# Designing a nanobody against an OmpR/PhoB-type domain

The target, an OmpR/PhoB-type domain-containing protein or one domain of it: MQRTAQVDGRQLDLTYLEFELLAHLVAHPGRVHSRDHLVSTVWGYGHVGDGRTVDVHIARLRRKLGAGHRDTIRTVRRVGYKYVPAAAH

The starting nanobody (VHH): QVQLVESGGGLVQPGGSLRLSCAASGFTFSDYGLSWVRQAPGEGFEWVSSISTDGTTEDGDSAKGRFTTSRDDAKNTLYLQMSNLQPEDTGVYYCATSLQHGGLFLFDSWGQGTQVTVSS

Predicted complex (target, then binder):
């Protein structure tokens, strides 16, 4: 059985890296992650950091999460990204 | 190697009860949230319930009032006590490690599932 993600009962179609990025953010709610940190953690040590790769994946995640949940991934200007859980159902 | 093995499924009559178990190995069980997810024939996965590392449970609409989720960290085992079962509860029941917040669920490692059939 492969890894899956659901939001409000709707299954998300995530790539391997999209799942890894989302899982890392969700596992550390409120923690601000720099683009360089996310590159090394999600894409792996030795990948020469291109913050645009992180930004593209964040945009894809926000789109796939949908209107009710895309704002749970927060941009921290000039630093990176964090996850803030949506209000409980 | 992370492993989750469900057991306790079977055939029961409507109104009956079953207790499902999920035996875990290959990871520090107490560090992970866990969920029960089911799949009826020809349908997608339906979240049943979740339990956090501190023992706090969340129940899906199908589980409220009928199913109780618990964990025994000393035995590395997740449980689902099901009561007042109805034919609509028929399906394969899976346990999974999960992260969950506010309607978002990430299911990482899955068991093989155990069949629950509710029929006269």
């Amino acid at each position: 059985m492969q890894r899956t993600a659901q939001v409000d009962g709707r299954q998300l179609d995530l790539t391997y890296l999209e799942f890894e990025l989302l899982a890392h953010l969700v596992a550390h709610p409120g923690r601000v992650h720099s683009r360089d940190h996310l590159v090394s953690t999600v894409w792996g040590y030795g990948h020469v950091g291109d913050g645009r790769t992180v930004d593209v994946h964040i945009a894809r995640l926000r789109r796939k999460l949908g209107a009710g949940h895309r704002d749970t991934i927060r941009t921290v200007r000039r630093v990176g990204y964090k996850y803030v859980p949506a209000a409980a159902h | 190697q992370v492993q989750l093995v469900e057991s306790g499924g079977g055939l029961v009559q409507p109104g009956g009860s079953l207790r499902l178990s999920c035996a875990a190995s290959g990871f520090t069980f107490s560090d992970y949230g866990l969920s029960w997810v089911r799949q009826a024939p020809g349908e997608g996965f339906e979240w049943v319930s979740s339990i956090s590392t501190d023992g706090t449970t969340e129940d899906g609409d199908s589980a409220k009032g009928r199913f109780t989720t618990s964990r025994d960290d000393a035995k590395n085992t997740l449980y689902l006590q099901m009561s007042n079962l109805q034919p609509e509860d028929t399906g394969v029941y899976y346990c999974a490690t999960s992260l969950q917040h506010g309607g978002l669920f990430l299911f990482d490692s899955w068991g093989q599932g155990t069949q629950v059939t509710v029929s006269s």

Residues are numbered sequentially along each chain, not by an antibody scheme. All structures and binding outcomes here come from computation, and none has been measured.

The site combines a target strand, T4 to V7, with a hydrophobic helical surface formed by F19, L22, A23, V26, A27 and L65. Around these lie the target's first three residues, strand residue Y83 and loop residues including D8, H69 and P85.

In the starting design, the binder's CDR3 loop runs along that strand, with G103, F105 and F107 making backbone hydrogen bonds to target D8, Q6 and T4, respectively. Binder L99 and L106 rest on the helical surface, while framework residues F45, Y94 and W110 gather around target M1.

1. The predicted effect of Q100R is unfavorable for binding. Neither glutamine nor arginine keeps a steady hold on the target from this CDR3 position. Elsewhere, binder F45 and F107 lose contacts with target Q6, and binder W110 comes away from target T4. The effect may be indirect, since no local contact explains it.

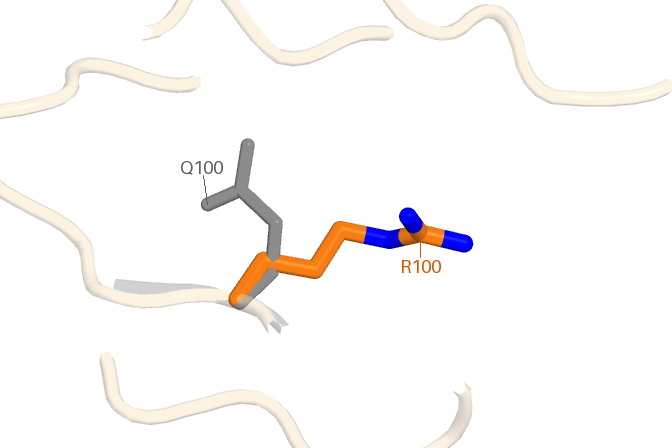
Q100R has no target residue near enough to draw; in the close-ups, the old side chain is gray, the new one orange and target residues blue. Each close-up shows one of several predicted models, with close polar atoms joined by dashes; the discussion ignores those that don't recur across predictions.

2. Variant F107Y behaves in the model as a binder equivalent to the starting design. Tyrosine keeps this CDR3 position's backbone hydrogen bond to target T4 and its packing against Q6, and adds packing against T4. Either aromatic ring seems able to lie across the strand, and the phenylalanine stays.

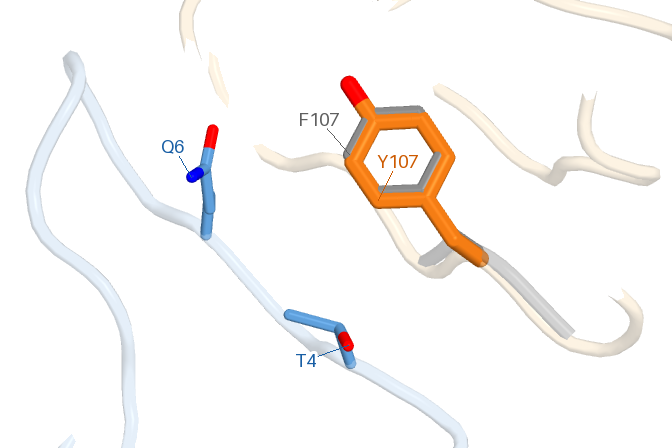
F107Y with target residues T4 and Q6.

3. Relative to the starting design, G102E makes the predicted interaction neither stronger nor weaker. The CDR3 glycine only grazes target D8, H69 and A86, whereas glutamate lies against A86 and A88. Binder L99 also reaches target A23. Contacts so near the end of the target chain may be worth little, and the substitution is not kept.

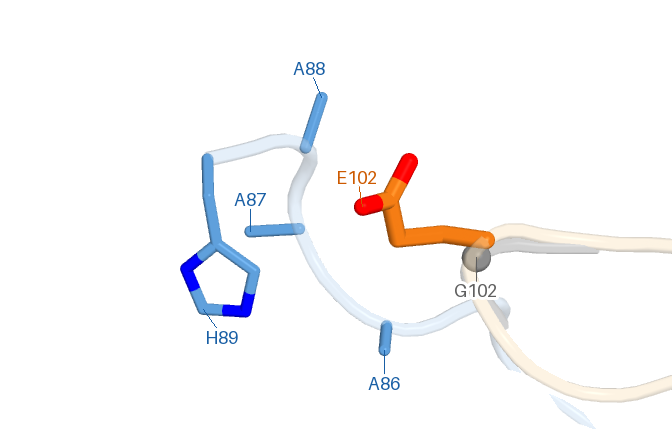
G102E with target residues A86, A87, A88 and H89.

4. L106I leaves the nanobody a weaker predicted binder. This CDR3 leucine spans target A5 on the strand and F19, L22, A23 and V26 on the helix. Isoleucine holds the helix but misses A5, perhaps because it branches closer to the backbone. Binder D108 gains a salt bridge to target R3, but the framework loses contacts with target Q6 and T4.

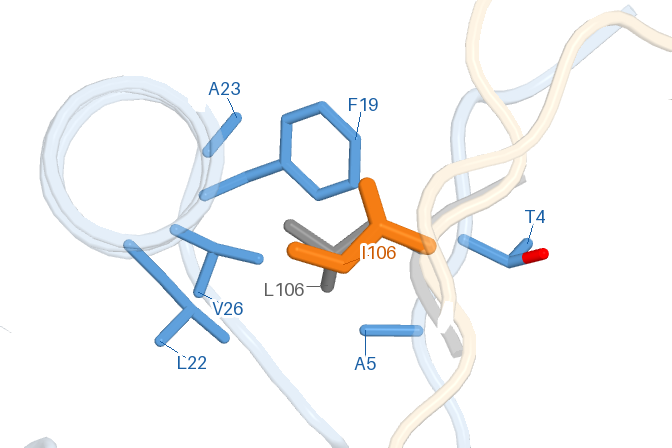
L106I with target residues T4, A5, F19, L22, A23 and V26.

5. G103P is computed to be unfavorable for binding. Proline preserves the backbone hydrogen bond to target D8 and adds packing against D8 and H69, while binder H101 picks up target V26 and P29. The added contacts do not explain the decline. One possibility is that the proline ring restricts CDR3 to an awkward backbone shape.

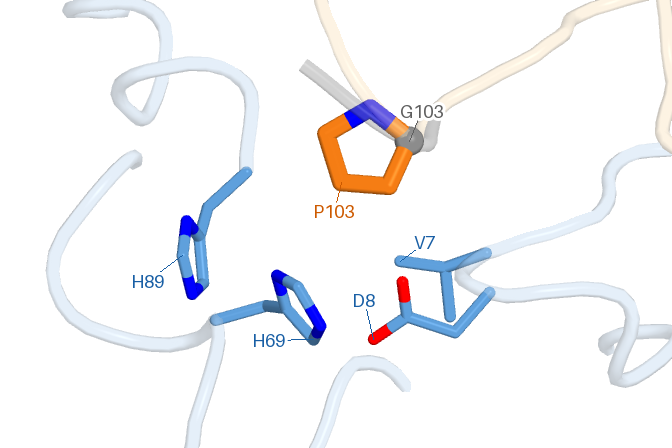
G103P with target residues V7, D8, H69 and H89.

6. Variant L104F is modelled as a compromised binder. The CDR3 leucine touches target Y83, and phenylalanine extends that to V7, L22, V26 and L65. Some neighbors gain contacts too, but binder L106 loses target V26, binder F107 loses target Q6, and binder W110 loses its hydrogen bond to target Q2. The larger ring may fit at the expense of the surrounding interface.

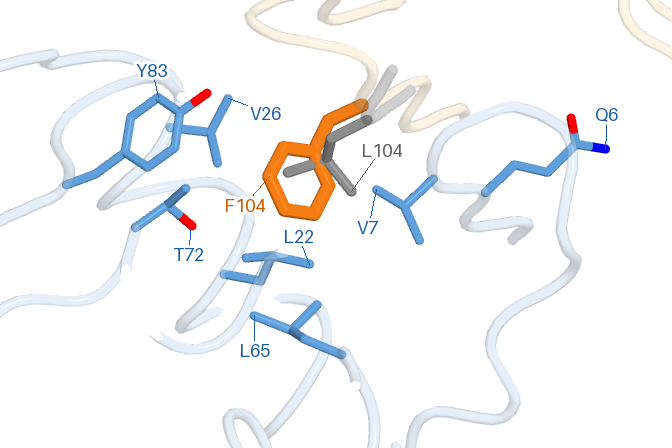
L104F with target residues including V7, L22, V26, L65 and Y83.

7. Relative to the starting design, H101S makes the predicted interaction stronger. Histidine at this CDR3 position leans on target Y83 and P85, while serine gives up P85 and both touches and hydrogen-bonds to Y83. Binder L99 gains target A23, and binder L104 loses Y83. A small polar partner probably suits the tyrosine better than a bulky ring does. This variant becomes the best design so far.

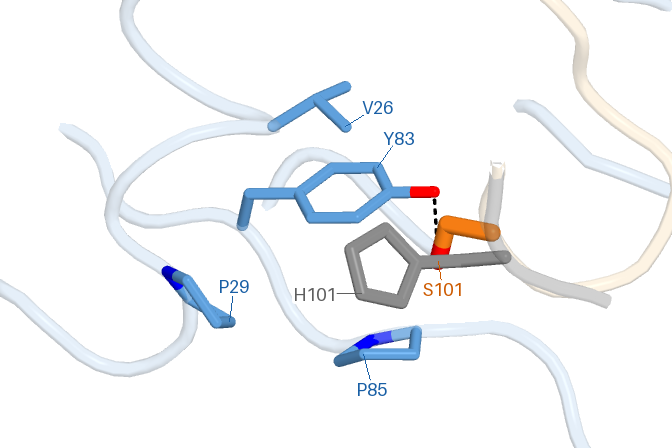
H101S with target residues V26, P29, Y83 and P85.

8. F107M is expected to leave a weaker binder than the H101S design. The backbone bond to target T4 survives, but the side chain moves its packing from Q6 to T4. Despite gains at binder L104 and D108, binder L106 and W110 lose target V26 and T4, respectively. A flat ring may brace this region better than flexible methionine.

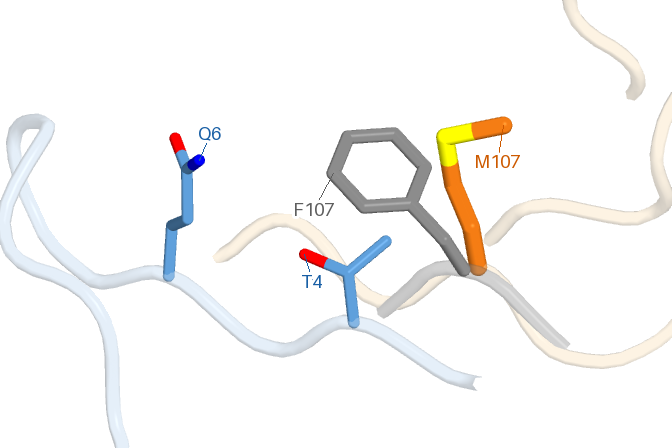
F107M with target residues T4 and Q6.

9. The predicted effect of D108A is strongly unfavorable for binding. In the best design so far, this CDR3 aspartate sits against target R3 and F19, and alanine hardly reaches either. The likely cost is losing that packing, along with a negative charge near the arginine, and getting nothing in return.

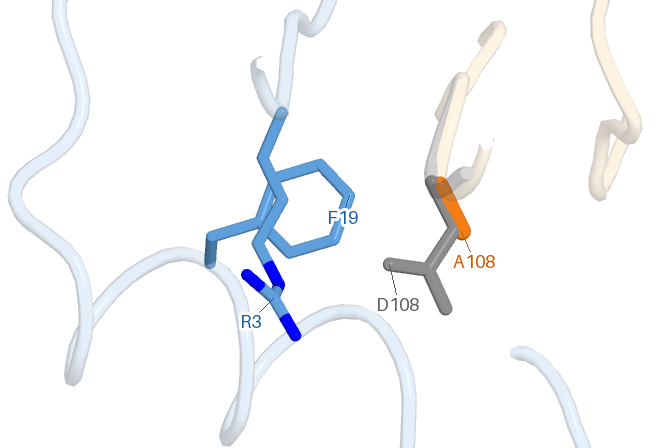
D108A with target residues R3 and F19.

10. Variant D108S comes out of the model as a poorer binder. Serine stays against target F19 but loses the aspartate's contact with R3. Retaining F19 may be why the decline is smaller than with alanine, and both results suggest that engaging R3 matters.

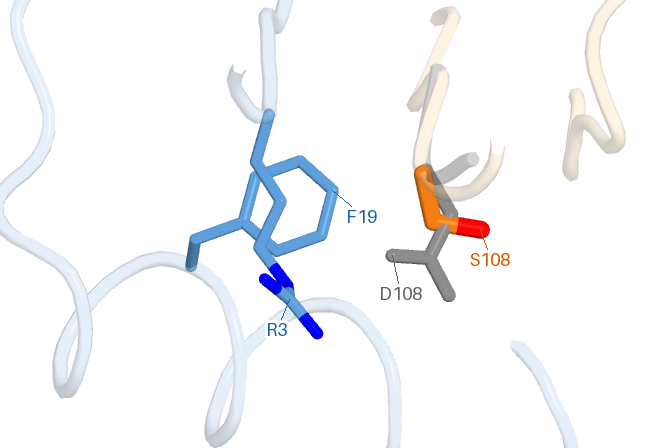
D108S with target residues R3 and F19.

11. Compared with the best design so far, L106V makes the predicted interaction much weaker. The model cannot place this variant reliably, so there are no new contacts to interpret. Valine is a carbon shorter than leucine and plausibly cannot bridge target A5 and the helix from F19 to V26.

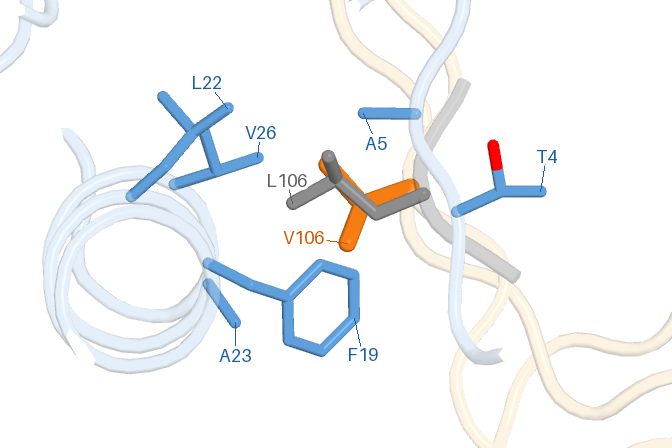
L106V with target residues T4, A5, F19, L22, A23 and V26.

12. L106I, now on the design carrying H101S, again leaves a weaker predicted binder. As before, isoleucine keeps the helix contacts and loses target A5, and a salt bridge appears between binder D108 and target R3. Binder L104 regains target Y83, while binder L99 loses target A23. Because leucine and isoleucine are isomers, the repeat suggests that shape matters here.

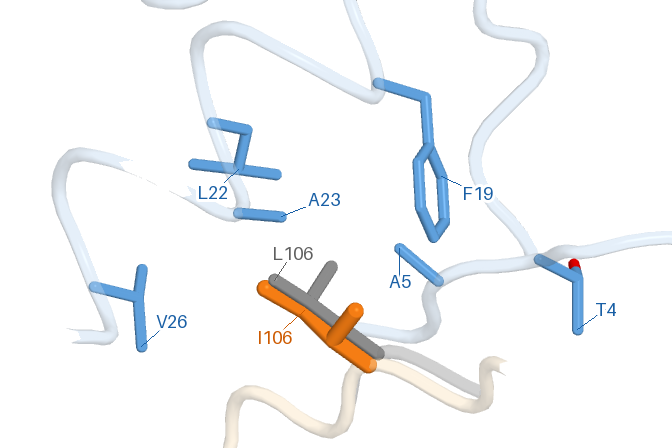
L106I on the H101S design, with target residues T4, A5, F19, L22, A23 and V26.

13. F107Y on the H101S design is predicted to be neutral for binding. Tyrosine keeps the backbone bond to target T4, and this time packs against T4 in place of Q6. Methionine makes the same trade and fares worse, so the aromatic ring may count for more than the Q6 contact. F107 is retained.

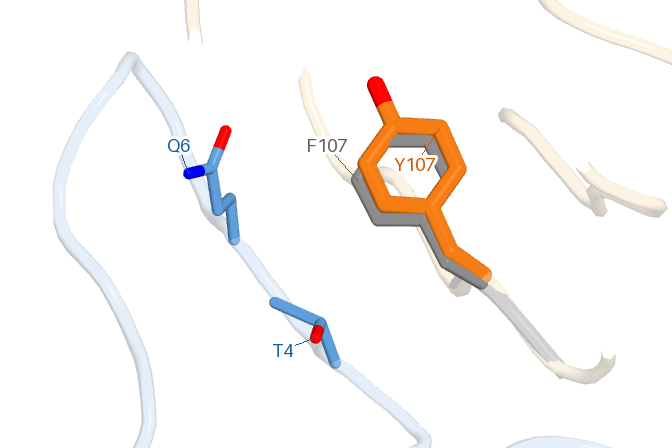
F107Y on the H101S design, with target residues T4 and Q6.

14. Variant G103S behaves in the model as an improved binder. Serine keeps glycine's backbone bond to target D8 and adds both packing and further hydrogen bonding to that residue. Binder L104 also gains target V7. Unlike proline, serine offers a hydroxyl to the aspartate without locking the backbone, which may explain their different outcomes. G103S is carried forward with H101S.

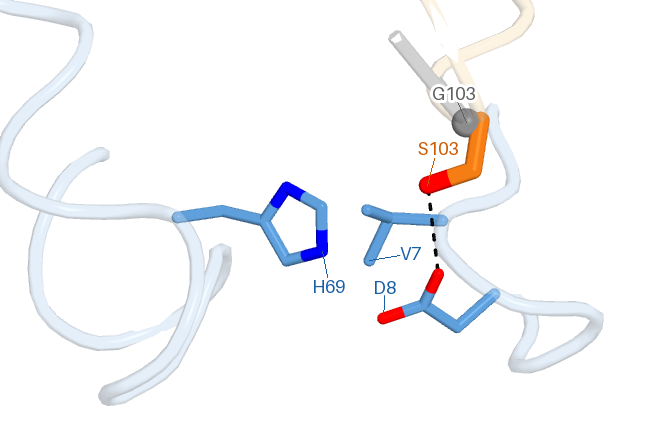
G103S with target residues V7, D8 and H69.

15. Relative to the best design so far, L104W makes the computed interaction far weaker. The leucine now nestles against target V7, L22 and L65. Tryptophan leaves these for D8 and G9, hydrogen-bonding to D8, and the binder shifts on the target. Binder F45 and Y94 lose target M1, and binder S103 stops packing against D8. The indole is probably too large for the space leucine occupies.

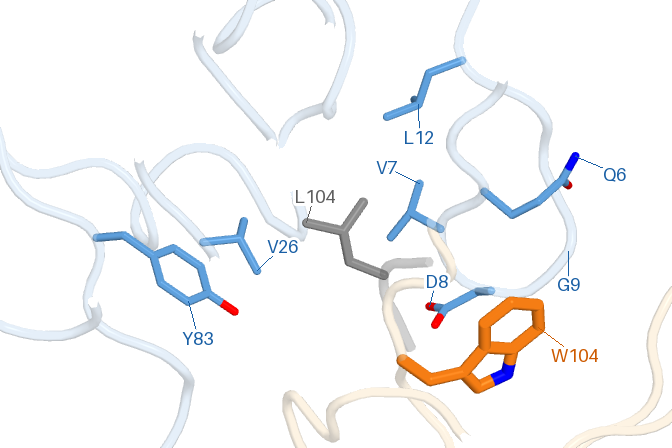
L104W with target residues including V7, D8, G9, L12 and Y83.

16. F105K leaves the nanobody a stronger predicted binder. At this CDR3 position, both residues contact the target only through a backbone hydrogen bond with Q6. Nearby, binder S103 gains a hydrogen bond to the backbone of target D8. The contacts explain little else, though lysine may be better suited than phenylalanine to a position with no target surface to cover. F105K joins the best design so far.

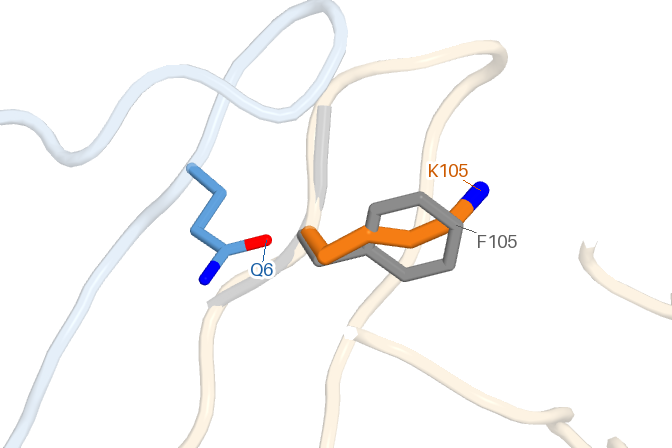
F105K with target residue Q6.

17. The modelled effect of D108G is neutral for binding. Glycine gives up the packing against target R3 and F19 but forms a backbone hydrogen bond with R3. Binder W110 gains packing against target Q2, while binder Y94 loses target M1. Glycine's flexibility may allow a compensating hold on R3 that alanine and serine do not find, although those were tried on an earlier design. D108 stays.

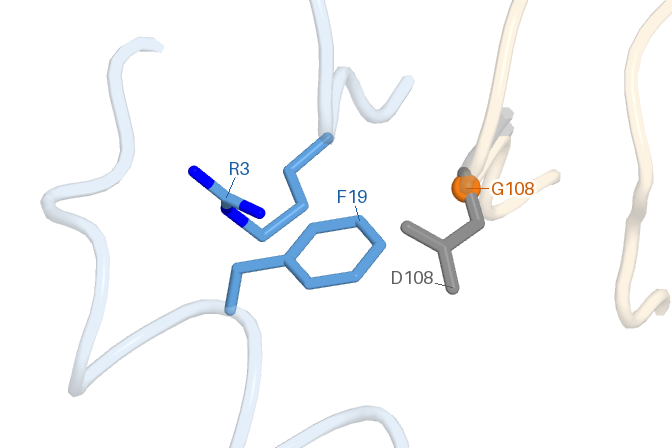
D108G with target residues R3 and F19.

18. Variant Y32H is predicted to bind about as well as the best design so far. Neither tyrosine nor histidine makes a lasting contact with the target from this CDR1 position, which fits the lack of change. The substitution is not kept.

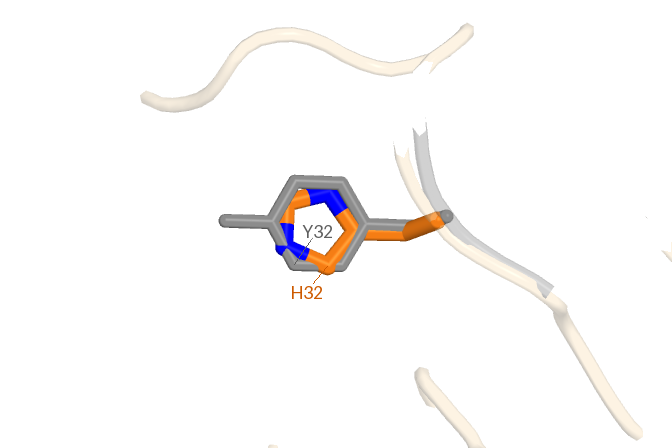
Y32H, with no target residue near enough to draw.

The best design overall carries H101S/G103S/F105K. It is predicted to bind far better than the starting design, and its interface is modelled with confidence.

Final sequence: QVQLVESGGGLVQPGGSLRLSCAASGFTFSDYGLSWVRQAPGEGFEWVSSISTDGTTEDGDSAKGRFTTSRDDAKNTLYLQMSNLQPEDTGVYYCATSLQSGSLKLFDSWGQGTQVTVSS

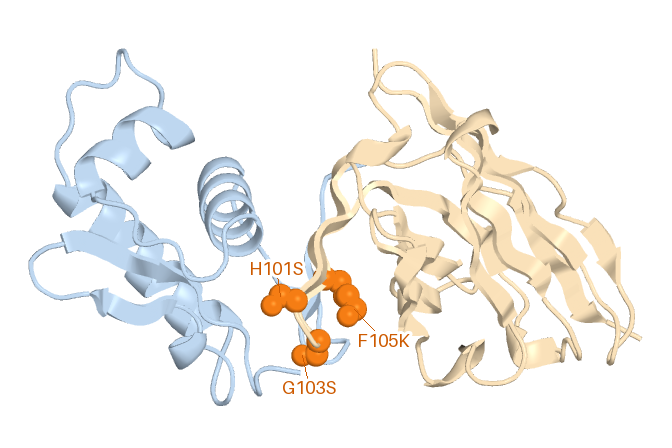
The final complex, with the target pale blue, the binder pale orange and the side chains of H101S/G103S/F105K as orange spheres.

Against this target, the predictions favor a CDR3 that pairs with the target strand, using the backbone of binder positions 103, 105 and 107 to meet target D8, Q6 and T4. Framework residues F45, Y94 and W110 support it by covering the target's N-terminus with aromatic side chains.

On the hydrophobic surface, the favored binder residues are leucines: L106 bridging target A5 and the helix, L104 beside target V7, L22 and Y83, and L99 against target A23. Position 107 does best with phenylalanine or tyrosine. The predicted gains come from polar residues, with serine at 101 and 103 hydrogen-bonding to target Y83 and D8, and lysine at 105, where only the backbone meets the target. Position 108 does best when it engages target R3, through either an aspartate side chain or a glycine backbone.

The predictions argue against isoleucine or valine at binder position 106, large aromatics at 104, proline at 103, methionine at 107, alanine or serine at 108, and arginine at 100. They also caution against adding contacts for their own sake, since G103P and L104F both touch more of the target and are still expected to bind less well.